# Nanobody variants against CutA

The target was the bacterial divalent-cation tolerance protein CutA.

Target sequence: MIIIQTTVGDDKNAKELINLLLETNKIACGTFHTIQSSYKWKDEIINEPEVEVSMYTSEALLREVVDIVKQRHHYELPKITVLEPVYTLPEYDEWVNSSTT

Starting nanobody (VHH), numbered sequentially along the chain: DVQLVESGGGLVQPGGSLRLSCAASGRTGTMANYGWFRQAPGKEREFIGAIFSKSGKTYYALSEKGRFTISRDNSKNTLYLQMNSLRPEDTAVYYCAAYRGRNLQESQYEYWGQGTLVTVSS

A model of the two together, with the target as the first chain:
Amino acid sequence: MIIIQTTVGDDKNAKELINLLLETNKIACGTFHTIQSSYKWKDEIINEPEVEVSMYTSEALLREVVDIVKQRHHYELPKITVLEPVYTLPEYDEWVNSSTT
Amino acid sequence: DVQLVESGGGLVQPGGSLRLSCAASGRTGTMANYGWFRQAPGKEREFIGAIFSKSGKTYYALSEKGRFTISRDNSKNTLYLQMNSLRPEDTAVYYCAAYRGRNLQESQYEYWGQGTLVTVSS
């Protein structure tokens, strides 16, 4: 099991992305929460609220899910990072793999 | 400081086309994106789409249904909204807006034009 993480503009954007991937069986679970972001653009520090999205899927789907997230993302340069868990409860890992294609 | 001035609004018949312009001036070099919005009488302001200043990548709201195109002339520091197949429900005040960050949420846009009226009627 892997976790694909991205940042979007609000809850609506997060829900739309998660629902698309759930409806197509590309992820088993999606979670999101509000974050405060600080980053540099053109020598300025930008501060804004954003929404962080975590998507749980099988390792075999890494490239396909990343490509979908990139294609559907509203941002010019989206943050898309893949995390590999050190441990996943075996029954949950099995459920994720059987729920995704 | 950034100043935005929309132009090109007017009266047009259903099925017609219209090109809006947004002239940007002042400290435009720090803007990350420019957005187009509209507000119909008695309705909330609606996001149409945006263009990113570095890449020229565009994003459109799903509701626009492919009739509108956003572009930018970097040499003139001007944005355009090409509107085709216009309908009476497209009657609204159209605004351009600018933001230094990557987010496209209306509440984040820092600079707004005064708007240009588009009326679509037979």
């Amino acid at each position: 099991m892997i976790i694909i993480q991205t940042t979007v503009g609000d809850d609506k954007n997060a829900k739309e992305l998660i629902n698309l991937l759930l409806e197509t069986n590309k992820i088993a679970c999606g979670t999101f929460h509000t974050i405060q972001s600080s980053y540099k653009w053109k020598d300025e520090i930008i501060n804004e609220p954003e929404v962080e999205v975590s998507m749980y899927t099988s390792e075999a789907l890494l490239r396909e899910v990343v490509d979908i997230v990139k294609q559907r993302h509203h941002y010019e340069l989206p943050k898309i990072t893949v995390l590999e868990p050190v441990y996943t409860l075996p029954e949950y890992d099995e459920w994720v793999n059987s729920s995704t294609t | 400081d950034v100043q935005l001035v929309e132009s090109g609004g007017g009266l047009v018949q259903p099925g017609g086309s219209l090109r809006l312009s947004c002239a940007a001036s002042g400290r435009t070099g720090t803007m990350a994106n420019y957005g187009w919005f509209r507000q119909a009488p008695g309705k909330e302001r609606e996001f149409i789409g945006a263009i990113f200043s570095k890449s020229g990548k565009t994003y459109y709201a799903l509701s626009e249904k492919g009739r509108f195109t956003i572009s930018r002339d970097n040499s003139k520091n001007t944005l355009y909204l090409q509107m085709n197949s216009l309908r009476p429900e497209d009657t609204a005040v159209y605004y351009c807006a600018a933001y230094r960050g990557r987010n496209l949420q209306e509440s984040q846009y820092e600079y707004w034009g005064q708007g240009t009226l588009v009326t679509v009627s037979s």

All structures and outcomes here were computed, with no binding measurements behind them.

## 1. p.Gly101Tyr

The CDR3 replacement p.Gly101Tyr gave a large predicted loss against the starting nanobody, which remained the working design. Gly101 had only grazed target Tyr39 and Ile46, and the mutant could not be placed reliably on CutA. There was probably no room for an aromatic ring here.

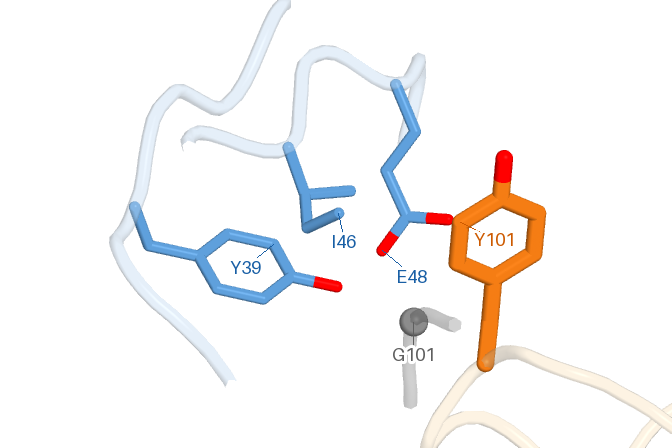
Position of p.Gly101Tyr near target Tyr39, Ile46 and Glu48, with the old residue in gray, the new in orange and the target's in blue. Only one of the repeated predictions is pictured each time, with dashes for its possible hydrogen bonds; the text goes by what most predictions agree on, which may be fewer bonds.

## 2. p.Tyr99Arg

With p.Tyr99Arg in CDR3, predicted binding was essentially unchanged, and the mutant was set aside. Tyr99 had rested against target Glu48 and hydrogen-bonded to it, whereas arginine formed a salt bridge. Binder Arg100 also settled against target Trp41 and Glu44. The charge pair may simply have been worth about as much as the contacts it replaced.

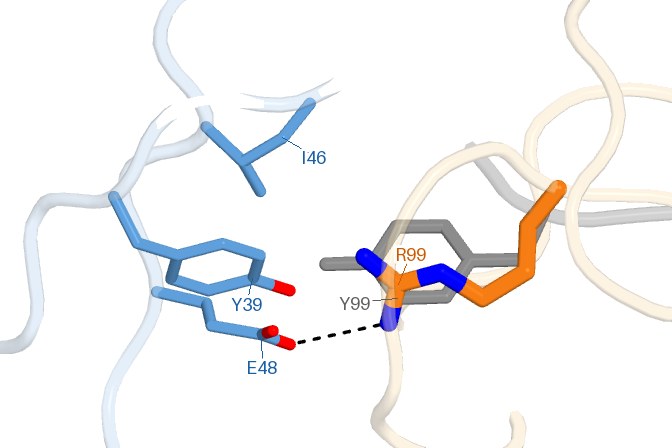
The p.Tyr99Arg replacement beside target Tyr39, Ile46 and Glu48.

## 3. p.Tyr59Thr/p.Tyr99Arg

The p.Tyr59Thr/p.Tyr99Arg mutant outperformed the starting nanobody in silico and became the working design. In CDR2, Thr59 kept the hydrogen bond and packing that tyrosine had made with target His74, while Arg99 again paired with target Glu48. Since p.Tyr99Arg alone had been neutral, threonine made the difference in this background. Binder framework residue Leu62 now reached target Glu16, perhaps because the shorter side chain at 59 allowed a closer approach.

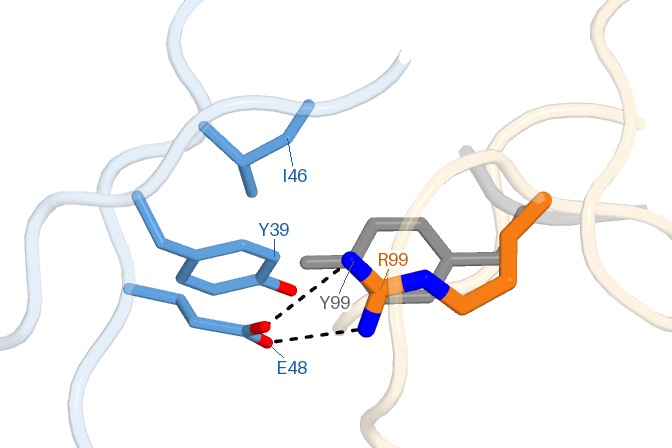
Target Tyr39, Ile46 and Glu48 around p.Tyr99Arg in the double mutant.

## 4. p.Phe52Leu/p.Leu104Asp

A large predicted loss followed p.Phe52Leu/p.Leu104Asp. Phe52 in CDR2 had lain against target Tyr75 and Glu76, and Leu104 in CDR3 against target His74; the mutant yielded no dependable complex. Losing the ring, adding a negative charge near an acidic surface, or both could have been responsible.

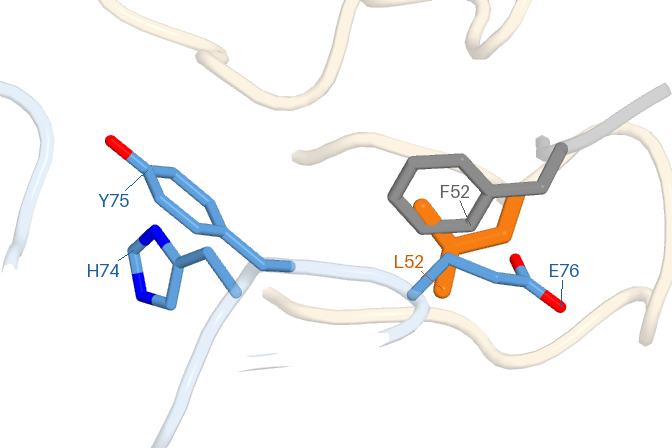
The p.Phe52Leu replacement with target His74, Tyr75 and Glu76.

## 5. p.Thr30Arg/p.Asn103Gly

Combining p.Thr30Arg/p.Asn103Gly brought a predicted gain, and both replacements entered the working design. In CDR1, Arg30 preserved the backbone hydrogen bond to target Trp41 and added a salt bridge to target Glu44. In CDR3, Gly103 gave up asparagine's hydrogen bond to target Glu48 and most of its contact with Glu48 and Tyr75, while binder Gln108 came to rest on that glutamate. Either the new charge pair or a better-seated loop could explain the gain.

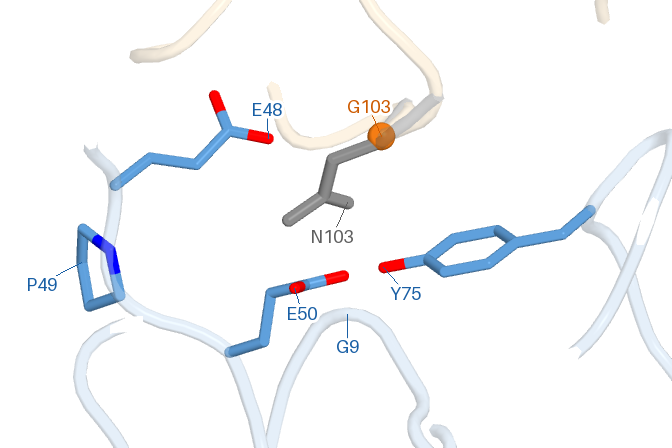
The p.Asn103Gly replacement among target Gly9, Glu48, Pro49, Glu50 and Tyr75.

## 6. p.Gln108Leu

The CDR3 mutant p.Gln108Leu underperformed the working design in silico. Both side chains lay against target Glu48, so the contacts did not explain the difference. A polar amide may be a better neighbor for a carboxylate than leucine is.

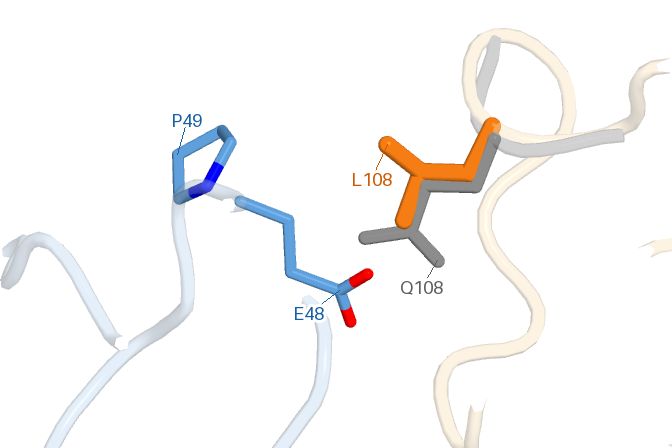
Target Glu48 and Pro49 next to p.Gln108Leu.

## 7. p.Arg102Pro/p.Gln108Leu

For p.Arg102Pro/p.Gln108Leu, both in CDR3, the predicted loss was large, with no trustworthy binding mode. Arg102 had contacted target Tyr39 and Tyr75, formed a salt bridge with target Glu50 and hydrogen-bonded to Tyr39 through its backbone. Proline lacks both the charge and a backbone NH, which plausibly deepened the loss seen with Leu108 alone.

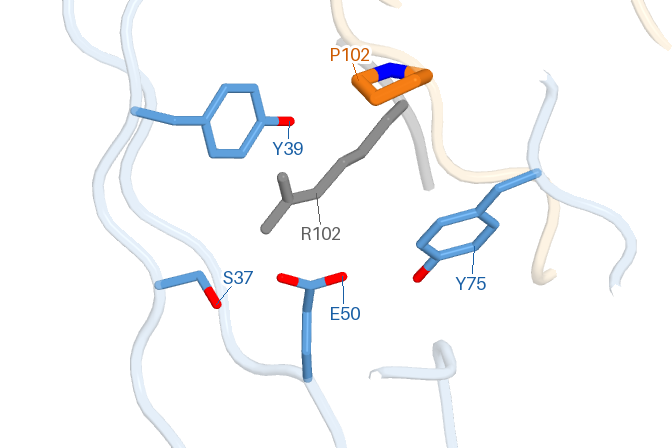
The p.Arg102Pro replacement near target Ser37, Tyr39, Glu50 and Tyr75.

## 8. p.Phe52Tyr

In CDR2, p.Phe52Tyr produced a predicted gain and was carried into the working design. The ring still lay against target Tyr75 and Glu76. Nearby, binder Lys57 gained a hydrogen bond to the backbone of target His73 and packing against Tyr75. The added hydroxyl had no modelled hydrogen bond to CutA, so it may have helped by positioning the surrounding loop.

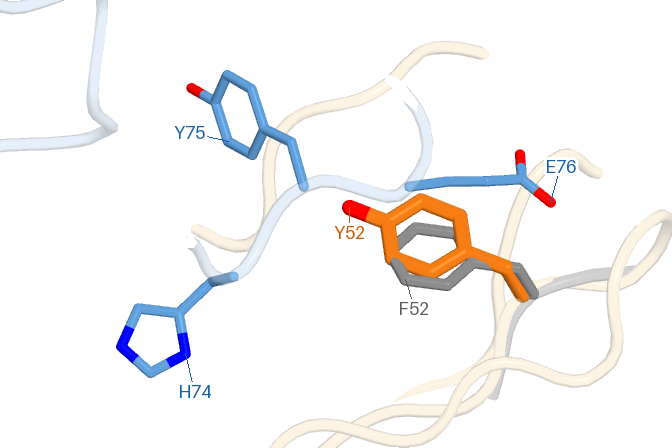
Target His74, Tyr75 and Glu76 around p.Phe52Tyr.

## 9. p.Arg100Lys

The CDR3 replacement p.Arg100Lys was neutral in silico and was not adopted. Like arginine, lysine lay along target Trp41 and Glu44 and formed a salt bridge with the latter. A long, positively charged side chain seemed sufficient here.

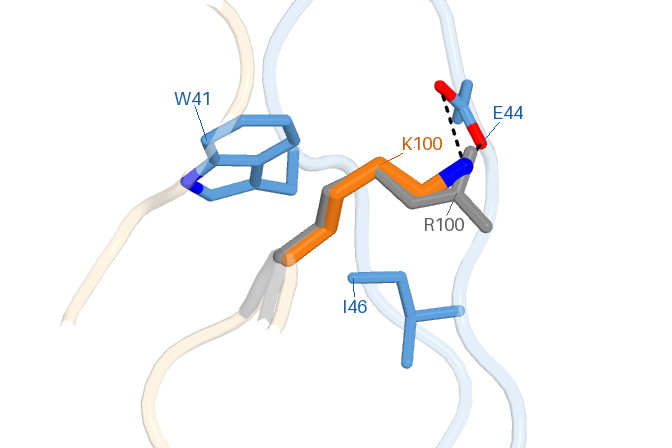
The p.Arg100Lys replacement beside target Trp41, Glu44 and Ile46.

## 10. p.Tyr52Lys

The p.Tyr52Lys mutant underperformed severely in silico. Where the CDR2 tyrosine had covered target Tyr75 and Glu76, lysine left the complex without a credible arrangement. Despite the adjacent glutamate, a positive charge was apparently no substitute for a flat aromatic surface.

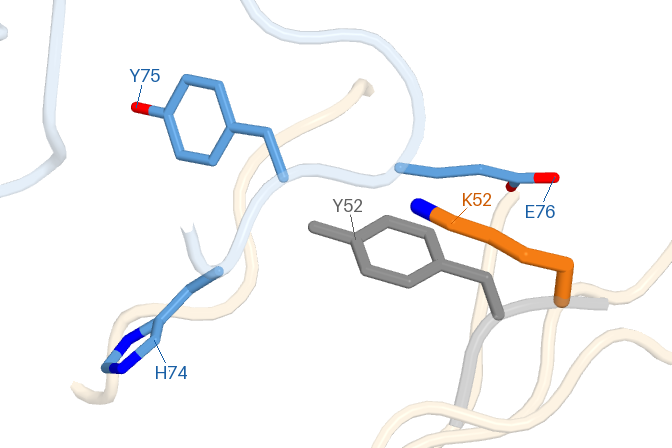
The p.Tyr52Lys replacement near target His74, Tyr75 and Glu76.

## 11. p.Gly103Val

Introducing p.Gly103Val into CDR3 caused a predicted loss. Glycine had only brushed target Tyr39, Glu48 and Tyr75, whereas valine pressed against Glu48 and Glu50. Binder Lys57 gained contact with target Glu76, but binder Leu104 came away from target His74. A branched, nonpolar side chain beside the carboxylates may have displaced the loop.

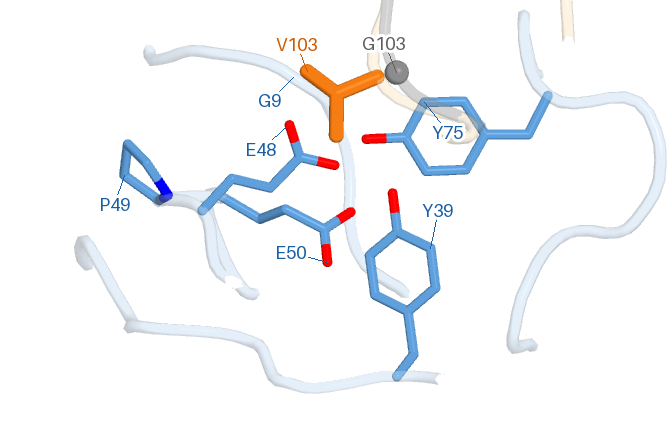
Target Gly9, Tyr39, Glu48, Pro49, Glu50 and Tyr75 surrounding p.Gly103Val.

## 12. p.Tyr52Asn/p.Gln105Thr

The pair p.Tyr52Asn/p.Gln105Thr led to a large predicted loss. Asn52 traded the ring's packing for a hydrogen bond to target Glu76. In CDR3, Gln105 had lain over target Gly9 and Asp10; threonine stayed on Gly9 and hydrogen-bonded to its backbone and to target Asn13.

Elsewhere, the backbones of binder Gly29 and Met31 bonded to target Lys42, and binder Glu44 paired with target Lys12. Hydrogen bonds from binder Arg30 to target Trp41 and from binder Ser55 to target Glu76 disappeared. Such scattered changes suggested a shifted interface, attributable to neither replacement alone.

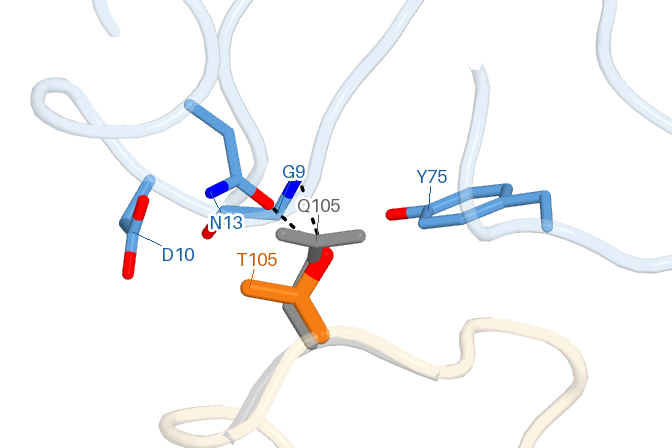
The p.Gln105Thr replacement near target Gly9, Asp10, Asn13 and Tyr75, with the old binder overlaid on the new pose.

## 13. p.Arg30Ser/p.Gly101Ala

With p.Arg30Ser/p.Gly101Ala, the nanobody underperformed by a wide margin in silico. Ser30 lost arginine's bonds to target Trp41 and Glu44 and merely skimmed target Lys42. Ala101 pressed against target Trp41 and Ile46, and binder Arg102 lost its backbone hydrogen bond to target Tyr39. Both CDR1 and CDR3 were disturbed, so this mutant could not separate their effects.

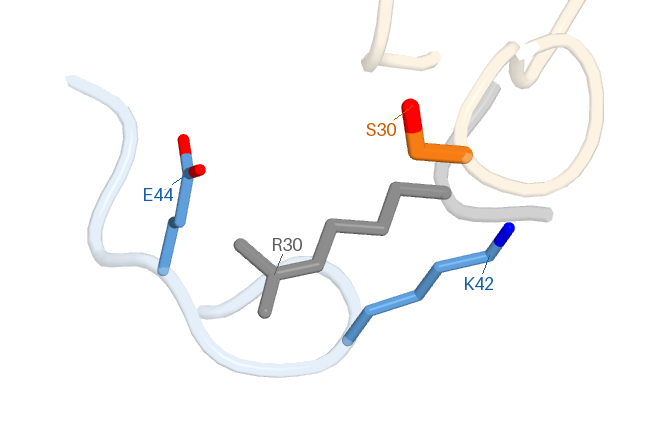
Target Lys42 and Glu44 beside p.Arg30Ser.

## 14. p.Thr59Tyr

The CDR2 reversion p.Thr59Tyr incurred a large predicted loss. Tyrosine made the same kinds of contact with target His74 as threonine, but binder Lys57 lost its packing against target Tyr75, and binder Leu62 left target Glu16. As in mutant 3, the smaller residue seemed to matter for what it let its neighbors reach.

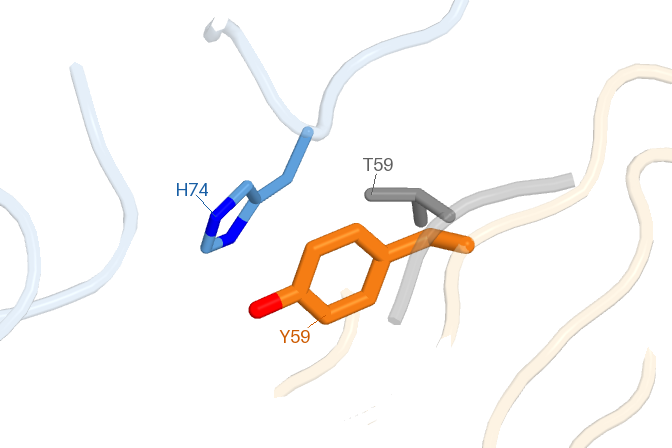
The p.Thr59Tyr replacement next to target His74.

## 15. p.Ala32Tyr/p.Arg102Lys

The p.Ala32Tyr/p.Arg102Lys mutant fell far below the working design in silico. Lys102 reproduced arginine's contacts, and Tyr32 in CDR1 touched target Trp41 as alanine had. Binder Gly103 gained a backbone hydrogen bond to target Glu48, but binder Arg100 no longer lay against Trp41. Crowding by the tyrosine was a plausible cause, although it was not tested alone.

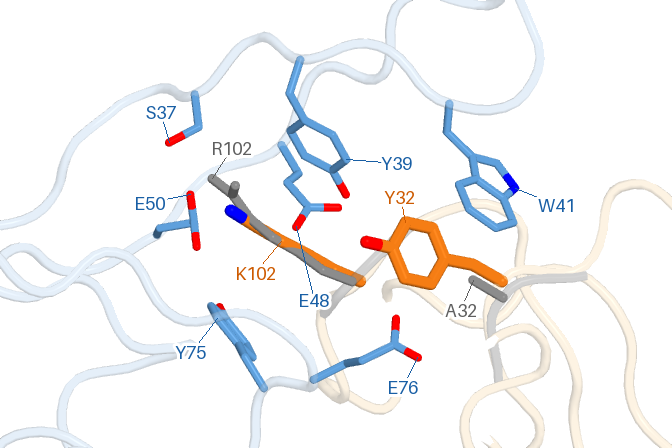
Both replacements of p.Ala32Tyr/p.Arg102Lys, with target residues including Tyr39, Trp41, Glu50 and Tyr75.

## 16. p.Arg102Phe

A steep predicted loss accompanied p.Arg102Phe, and no convincing complex emerged. Phenylalanine might in principle suit target Tyr39 and Tyr75, but it cannot replace the salt bridge to target Glu50. This CDR3 position appeared to need a positive charge, a flexible side chain or both.

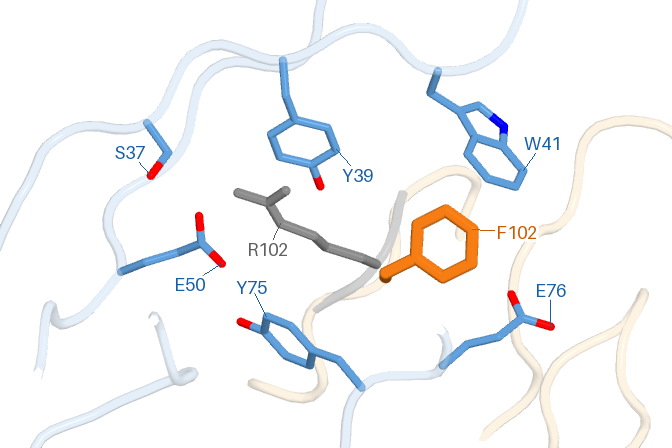
The p.Arg102Phe mutant overlaid on the earlier design's pose, near target Tyr39, Trp41, Glu50 and Tyr75.

## 17. p.Arg30Trp/p.Tyr52Leu

Together, p.Arg30Trp/p.Tyr52Leu underperformed in silico. Trp30 spread over target Trp41, Lys42 and Asp43 but lacked arginine's backbone hydrogen bond and salt bridge. Leu52 reached target Glu76 but not Tyr75. Binder Lys54 gained contacts with Glu76, while binder Lys57 lost its hydrogen bonds to the target backbone at His73 and Tyr75. Either replacement could have contributed to the loss.

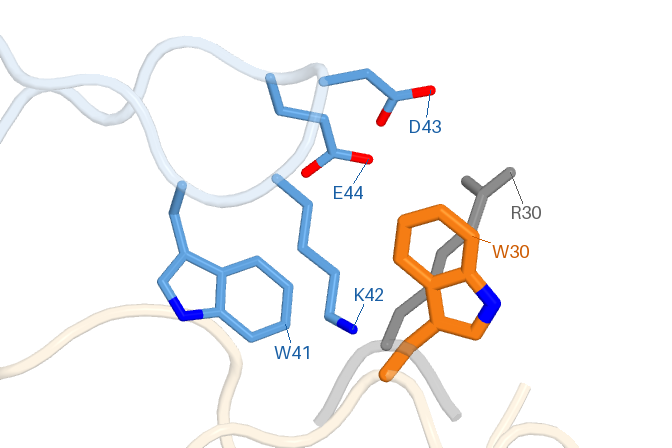
Target Trp41, Lys42, Asp43 and Glu44 around p.Arg30Trp.

## 18. p.Gly101Ala

On its own, p.Gly101Ala gave a large predicted loss. Alanine pressed against target Tyr39 and Ile46, which glycine had scarcely met. Binder Arg100 exchanged its packing against target Trp41 for a backbone hydrogen bond, and binder Arg102 lost its backbone bond to Tyr39. A single methyl group seemed enough to unseat this stretch of CDR3, consistent with mutants 1 and 13.

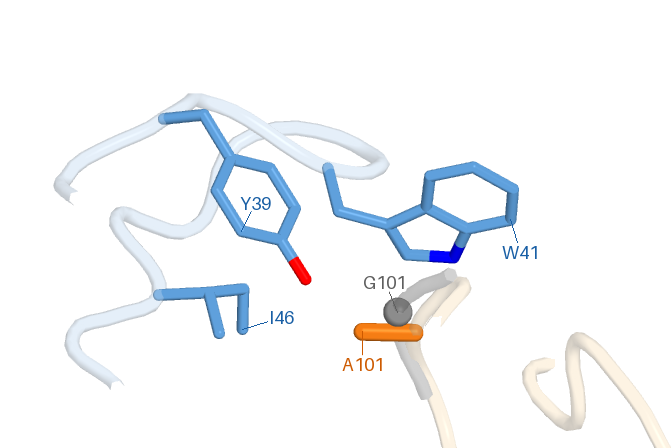
The p.Gly101Ala replacement among target Tyr39, Trp41 and Ile46.

## 19. p.Arg100Lys/p.Arg102Lys

The CDR3 mutant p.Arg100Lys/p.Arg102Lys roughly matched the working design in silico and was not adopted. The lysines retained the arginines' contacts, including the salt bridges to target Glu44 and Glu50. This tolerance of Lys102 made Tyr32 the likelier cause of the loss in mutant 15.

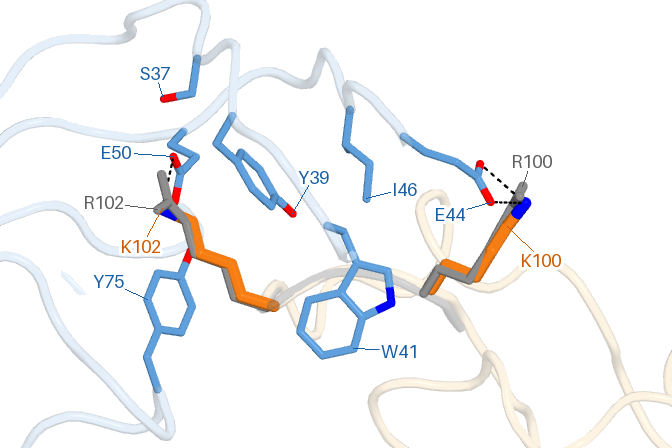
Both replacements of p.Arg100Lys/p.Arg102Lys, with target residues including Tyr39, Trp41, Glu44, Glu50 and Tyr75.

## The resulting design

The best design was mutant 8, carrying p.Thr30Arg/p.Phe52Tyr/p.Tyr59Thr/p.Tyr99Arg/p.Asn103Gly. It far outperformed the starting nanobody in silico, and its interface was predicted with moderate confidence.

Final sequence: DVQLVESGGGLVQPGGSLRLSCAASGRTGRMANYGWFRQAPGKEREFIGAIYSKSGKTTYALSEKGRFTISRDNSKNTLYLQMNSLRPEDTAVYYCAARRGRGLQESQYEYWGQGTLVTVSS

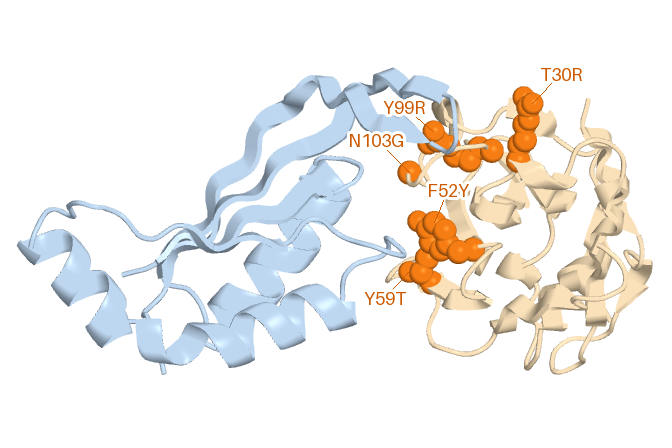
The whole final complex, with CutA in pale blue, the nanobody in pale orange and side chains that differ from the start as orange spheres.

## What CutA wants from a binder

The predictions favored long, positive side chains facing the target's glutamates: binder positions 30 and 100 at Glu44, and 102 at Glu50. Lysine served about as well as arginine at 100, alone or together with 102. Arg99 paired with target Glu48 but offered no gain by itself, and the benefit of Arg30 was never separated from that of Gly103.

Along target His73 to Glu76, the models preferred an aromatic ring at binder position 52, tyrosine above phenylalanine, and threonine over tyrosine at 59. Binder Ser55, Lys57 and Leu104 supplied further contacts there. Elsewhere on the binder, they favored glycine at 101 and 103, glutamine over leucine at 108, and probably a small residue at 32 beside target Trp41.

The predictions argued most strongly against a side chain at binder position 101, lysine at 52, tyrosine at 59 and phenylalanine at 102. Pro102, Asp104, Tyr32 and Asn52 were also suspect, though each appeared only in a double mutant. Added contacts tended not to pay when they cost neighboring residues their packing or backbone hydrogen bonds.